# Minibinder substitutions against DNA-3-methyladenine glycosylase II

The target is DNA-3-methyladenine glycosylase II from Coriobacteriia.

Target sequence: MKYIGDLEYSRPESAFHSLAHSIIEQMLSMKAGRAIESRLRELCDGDYTPECIAGIPAENIKSCGMSFRKVQSLKTLAEYALANDLESLAELPDEDVYKTLVQLPGIGKWTCDMFLLFYLGRPDILPVEDGALRQAFEWLYGAPIVSKEVQAVVCSLWRPYSSTAVRYLYRALNTGLVKEFAQPEMLWS

Starting binder sequence: EREREREREREREFLRYLYDLRIEILKTVKVRKKYPNNKKYTKKKLKKAKKKAAKYVKKYSKVLN

Backbone model:
């Protein structure tokens, strides 16, 4: 659940790459996801474009190490990208981006949150379903973000700029502070 | 190297402000559980912390973006 850190410092090449990256990395370690993505880039002569993903037989993509379900999600995304300008999603409010993308198989709230947070740079995204956020939040506050009471308080404190707090929590995790310091107050001793 | 150290210092400063909100978060969660129908009281206790958080979020949004 640490694949998000690379997106925080390195913006994806396109909306398609951002969404495809998230599909590939679902339920995988960062290392496993990167290995699969590297093989997919090699299969597509260095860059997996919507044209390549839509045109290559599903079996060839599966051989990169993906489940058949992920392959179908990628192909559906590629076909959507060929018929629609994914970059135009940047002009929609957050809720309309969610409505549009969740209609695609294999794209749920988590994938939309990562897209809005890291690719579109939206200021008020709180991806409470994300395991990395849950880990860093519990480290910092000693309380689970999945609690509705905690969420209600956090929303009232962080909105309308939740994304900045989220990004700094991801940085604390990705730079090793959460692992190195069992309690956050040790950072200031 | 010096740019990296300054960035790490800013990150720790922002984490400190997020951590300082911990006290208000935990206090407010307890108040909500004890007085579930008094949303005005909960909102009042959060007002100062919300202003502080918003100021810091704006400051550090420029650094990350």
């Amino acid at each position: 659940m640490k694949y998000i850190g690379d997106l925080e410092y390195s913006r994806p090449e396109s909306a398609f790459h951002s969404l495809a990256h998230s599909i590939i990395e679902q339920m995988l370690s960062m290392k496993a996801g990167r290995a699969i993505e590297s093989r997919l880039r090699e299969l597509c002569d260095g860059d997996y474009t919507p044209e390549c993903i839509a045109g290559i037989p599903a079996e060839n993509i599966k051989s990169c190490g993906m489940s058949f379900r992920k392959v179908q999600s990628l192909k559906t995304l590629a076909e959507y990208a060929l018929a629609n300008d994914l970059e135009s999603l940047a002009e929609l409010p957050d809720e309309d981006v969610y409505k549009t993308l969740v209609q695609l198989p294999g794209i749920g709230k988590w994938t939309c949150d990562m897209f809005l947070l890291f690719y579109l740079g939206r200021p008020d995204i709180l991806p409470v379903e994300d395991g990395a956020l849950r880990q860093a939040f519990e480290w910092l506050y000693g309380a689970p973000i999945v609690s509705k009471e905690v969420q209600a308080v956090v929303c009232s404190l962080w909105r309308p700029y939740s994304s900045t707090a989220v990004r700094y929590l991801y940085r604390a995790l990705n730079t090793g502070l959460v692992k190195e310091f069992a309690q956050p107050e040790m950072l200031w001793s | 190297e010096r740019e990296r150290e300054r960035e790490r210092e800013r990150e720790r400063e922002f984490l400190r402000y997020l951590y300082d909100l911990r006290i208000e978060i935990l206090k407010t969660v307890k108040v909500r559980k004890k007085y579930p129908n008094n949303k005005k009281y909960t909102k009042k206790k959060l007002k100062k912390a919300k202003k502080k958080a918003a100021k810091y979020v704006k400051k550090y949004s420029k650094v990350l973006n």

All structures and binding effects here come from computation rather than experiment.

## Y19R

Y19R, in the binder's first helix, is expected to reduce affinity. Tyr19 lies against target Leu140, Pro184, Glu185 and Trp188 and hydrogen-bonds to Glu185, whereas the arginine candidate cannot be placed reliably. This largely nonpolar patch probably suits an aromatic ring better than a flexible, charged chain.

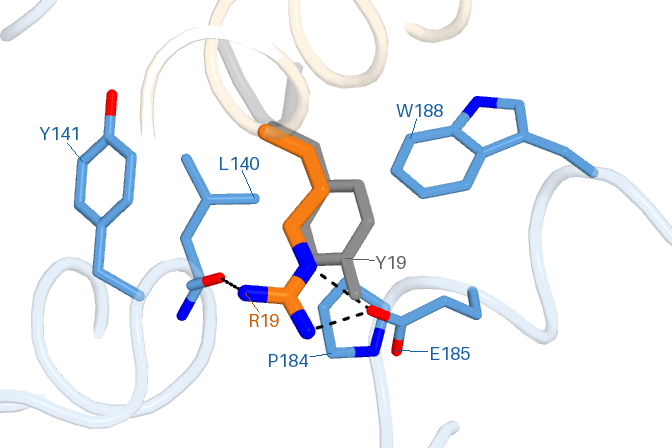
Y19R, with the old side chain gray, the new one orange, and target Leu140, Tyr141, Pro184, Glu185 and Trp188 blue. These views use one predicted model apiece and draw its polar contacts as dashes; the text counts only contacts that most of the models share.

## A53V

In the second helix, A53V is expected to enhance affinity. Ala53 only grazes target Leu157, while valine packs against it, plausibly filling a hydrophobic gap. Binder Tyr60 also gains a backbone hydrogen bond to target Tyr168, and binder Lys50 leaves target Ser156. This candidate becomes the parent.

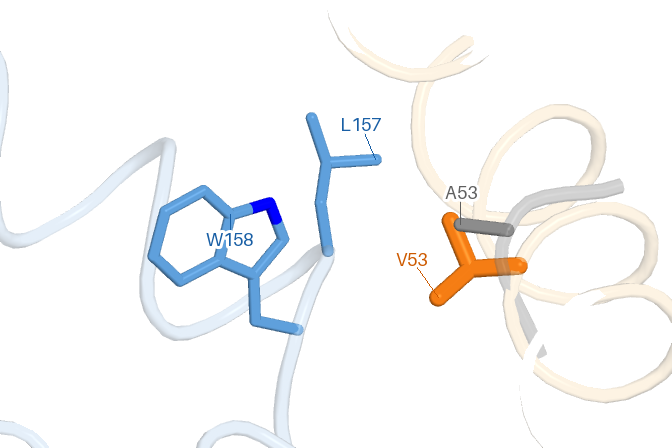
A53V beside target Leu157 and Trp158.

## A49W

Lower affinity is expected from A49W, one turn earlier in that helix. Ala49 also just reaches target Leu157, but with tryptophan the binding arrangement becomes uncertain. The indole may be too bulky for the space, and the parent keeps alanine.

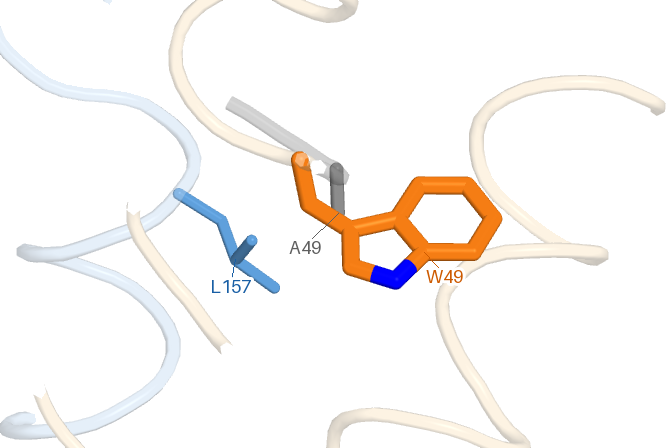
A49W beside target Leu157.

## I23P

The first-helix substitution I23P is expected to enhance affinity greatly and is carried forward. Neither isoleucine nor proline contacts the target consistently. Elsewhere, binder Arg22 gains a hydrogen bond to the backbone of target Leu140, while binder Arg32 and Lys50 meet target Glu149 and Leu157, respectively. Proline often bends a helix, so it may act indirectly by repositioning other side chains.

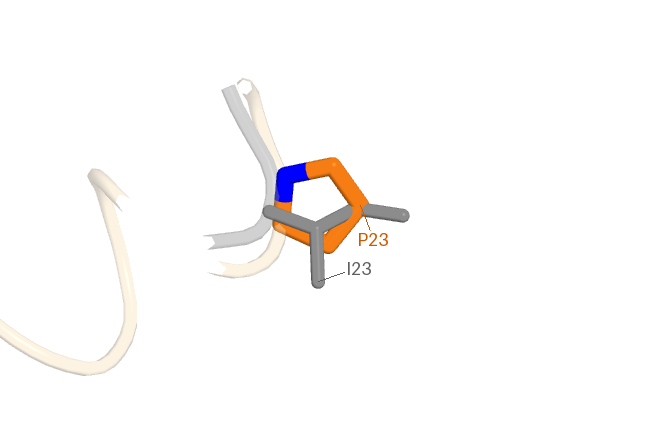
I23P, with no target residue near enough to draw.

## L26F

L26F, a turn further along, is expected to reduce affinity. Leu26 brushes target Tyr141 and Ala143, and phenylalanine engages them more fully, but the binder shifts. It gains contacts with target Leu157 and Trp158, while binder Arg22 loses its hydrogen bond to target Leu140, and binder Ile25 and Thr28 leave target Leu157 and Val153, respectively. The losses seem to outweigh the gains.

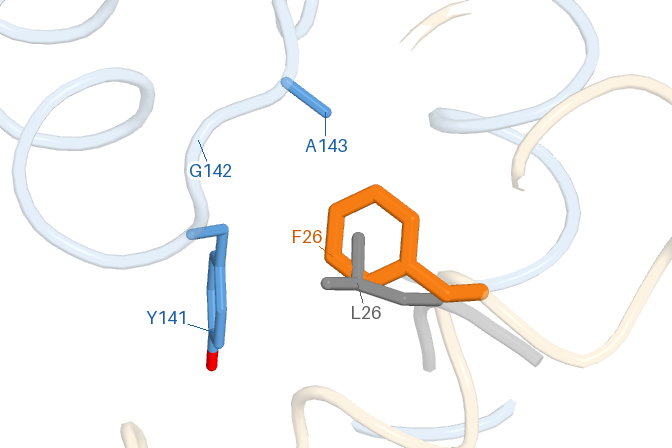
L26F with target Tyr141, Gly142 and Ala143.

## R16V

A large drop in affinity is expected for R16V in the first helix. Valine, like arginine, rests against target Trp188. However, binder Arg12 loses its backbone hydrogen bond to that residue, and binder Lys50 leaves target Leu157. Arginine's reach or charge may help seat this end of the helix.

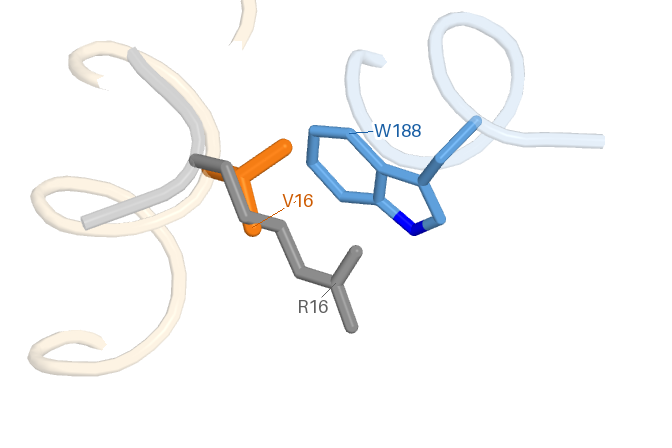
R16V beside target Trp188.

## V29K

The V29K candidate is expected to have lower affinity than the parent. Val29, late in the first helix, nestles among target Glu149, Val150 and Val153, whereas lysine finds no lasting partner despite the nearby glutamate. The binder shifts, gaining contacts with target Val154 and Leu157, but its Leu18 and Arg22 lose their hold on target Leu140. A compact hydrophobic side chain appears to fit better.

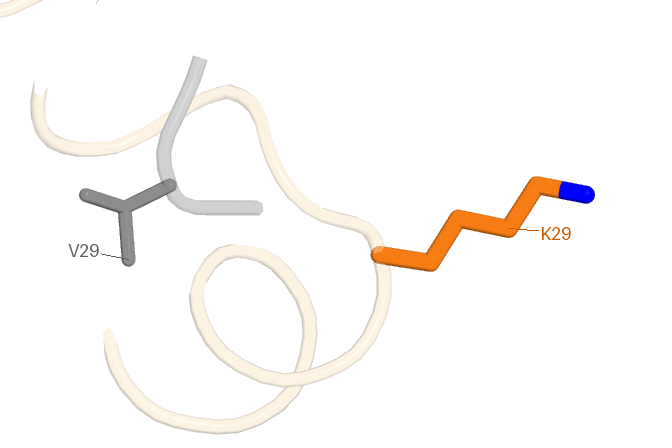
V29K, with the parent overlaid on the new pose and no target residue near enough to draw.

## E11M

E11M, early in the first helix, is expected to leave affinity about the same. Glu11 lies against target Tyr168 and Arg171, forming a salt bridge with the latter. Methionine gives up the bridge but keeps the packing and extends it to target Thr175 and Leu177, while binder Lys50 leaves target Leu157. These changes may cancel out. The parent retains Glu11.

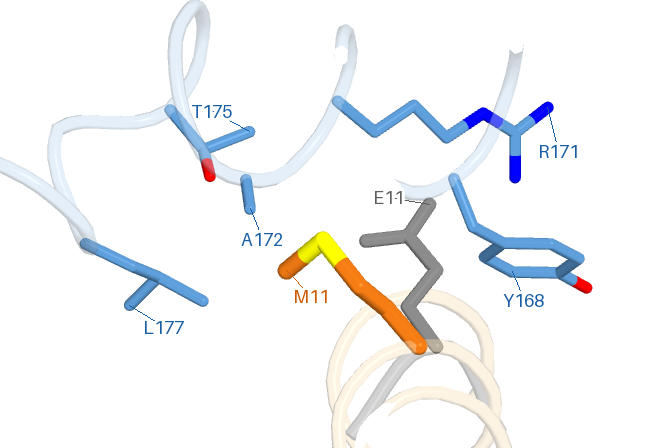
E11M among target Tyr168, Arg171, Ala172, Thr175 and Leu177.

## R22M

R22M is expected to reduce affinity sharply. From the middle of the first helix, Arg22 lies along target Tyr141 and hydrogen-bonds to the backbone of target Leu140. The methionine candidate yields no dependable complex, possibly because its side chain cannot donate that bond.

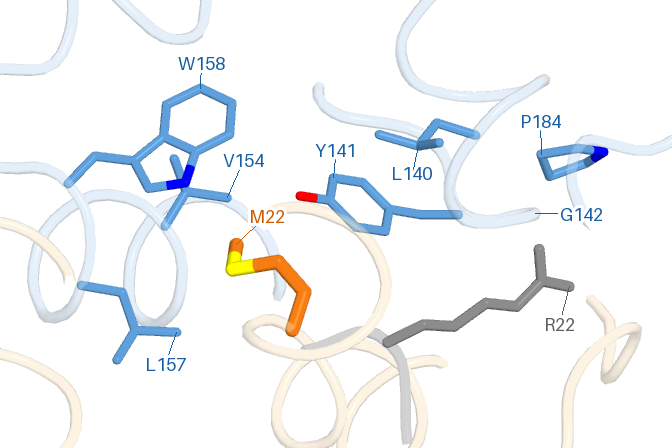
R22M with nearby target residues, including Leu140, Tyr141 and Gly142.

## R32F

A large gain in affinity is expected from R32F, near the end of the first helix. Arg32 contacts target Glu149 and Ala152, and phenylalanine keeps these while adding target Val153. The ring probably covers this nonpolar patch better than a charged group does.

Elsewhere, binder Arg12 gains a hydrogen bond to the backbone of target Leu187, and binder Leu18 and Leu46 reach target Trp158 and Ser156, respectively, although binder Leu15 leaves target Ala172. This candidate is the new parent.

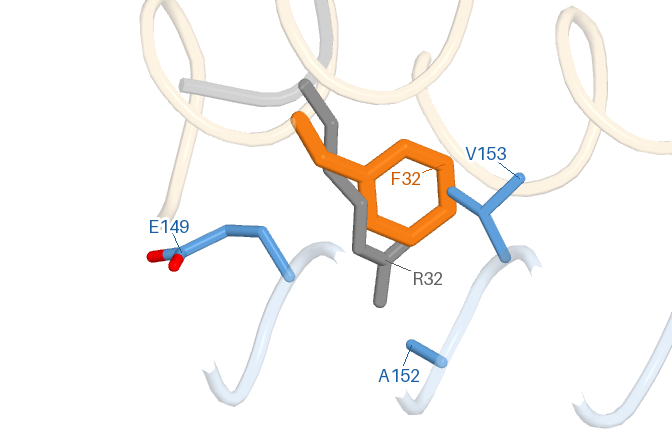
R32F against target Glu149, Ala152 and Val153.

## L18I

Affinity is expected to stay roughly level with L18I in the first helix. Isoleucine preserves leucine's packing against target Leu140 and Ala165 and its backbone hydrogen bond to target Tyr141, but misses target Trp158. The site seems to tolerate either branching pattern, and Leu18 stays.

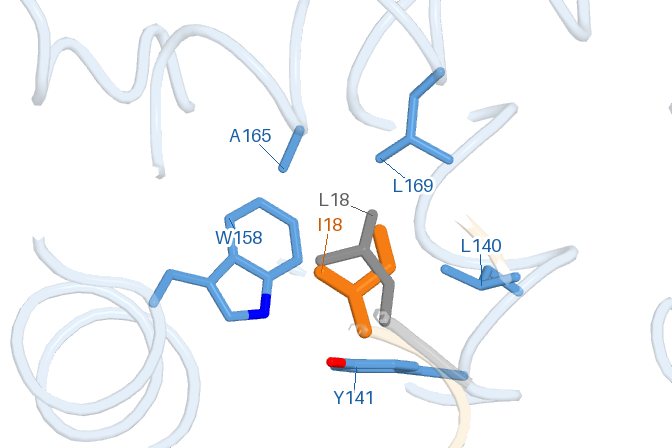
L18I among target Leu140, Tyr141, Trp158, Ala165 and Leu169.

## A49R

A49R is expected to reduce affinity greatly. In the current parent, Ala49 sits against target Leu157, which arginine only skims. Contacts form with target Thr164, Tyr168 and Ala172, but binder Leu18, Phe32 and Leu46 lose target Trp158, Val153 and Ser156, respectively. Together with A49W, this suggests that the second helix has little room here.

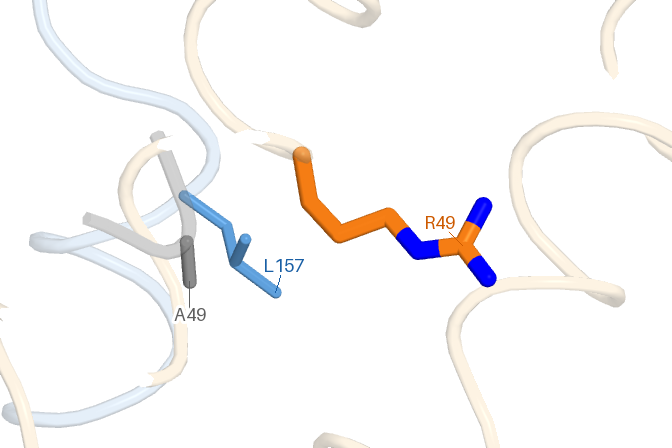
A49R beside target Leu157, with the parent overlaid on the new pose.

## V29L

With V29L, affinity is expected to fall steeply. Leucine keeps valine's contact with target Val150 but loses target Glu149 and Val153, and binder Lys33 also separates from Glu149. Both lysine and leucine fare worse here, so valine's short, branched shape probably matters beyond its hydrophobicity.

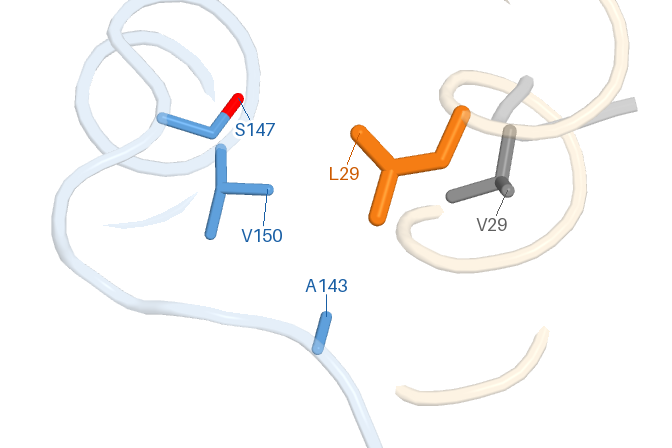
V29L with target Ala143, Ser147 and Val150, the parent overlaid on the new pose.

## I25L

I25L, in the first helix, is expected to reduce affinity substantially. Ile25 spans target Tyr141, Val153 and Leu157, while leucine holds only Tyr141. The binder gains interactions with target Thr164, Tyr168 and Ala172, but its Arg12, Leu18 and Val29 lose those with target Leu187, Trp158 and Glu149, respectively. Branching close to the backbone seems important to this fit.

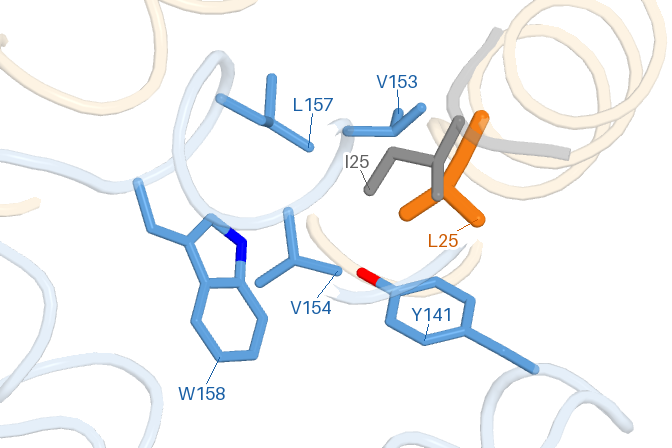
I25L among target Tyr141, Val153, Val154, Leu157 and Trp158.

## R16F

Much lower affinity is expected for R16F. Phenylalanine maintains the contact with target Trp188, and binder Leu15 regains target Ala172. However, binder Arg12 loses its hydrogen bond to target Leu187, and binder Phe32 and Leu46 leave target Val153 and Ser156, respectively. As with valine, a nonpolar replacement costs Arg12 a hydrogen bond, suggesting that Arg16 supplies more than packing.

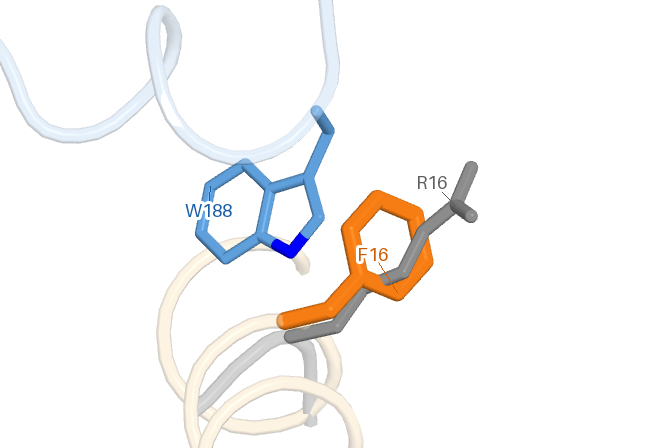
R16F beside target Trp188.

## The final design and what the target favors

The best design carries A53V, I23P and R32F. Its interface is predicted with confidence, and its expected affinity is far above that of the starting binder.

Final binder sequence: EREREREREREREFLRYLYDLRPEILKTVKVFKKYPNNKKYTKKKLKKAKKKVAKYVKKYSKVLN

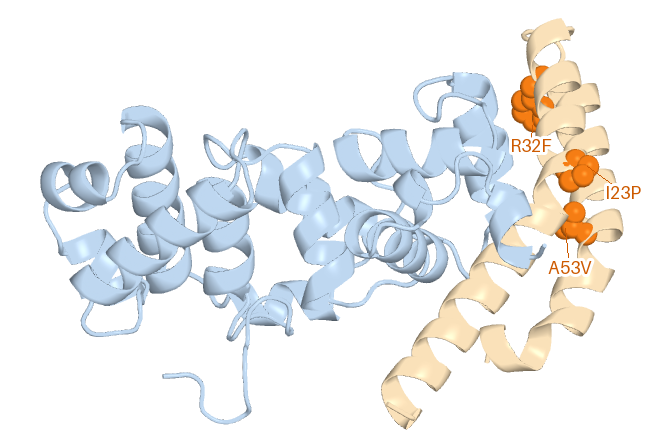
The final complex, with the target pale blue, the binder pale orange, and the A53V, I23P and R32F side chains as orange spheres.

The predictions favor closely fitted hydrophobic side chains along the target helix bearing Val153 and Leu157: β-branched binder Ile25, Val29 and Val53, aromatic Phe32, and small Ala49. Around target Leu140, Tyr141 and Trp188, they favor side chains able to both pack and hydrogen-bond, namely binder Arg16, Tyr19 and Arg22. Binder Pro23 is also favored, apparently for its effect on helix shape. There is some latitude at binder position 11, which accepts methionine, and position 18, which accepts isoleucine.

The predictions disfavor binders with large residues at 49, phenylalanine at 26, arginine at 19, or nonpolar replacements at 16 and 22. Even a conservative change to leucine at 25 or 29 is predicted to be costly, so side-chain shape appears to matter alongside hydrophobicity on this surface.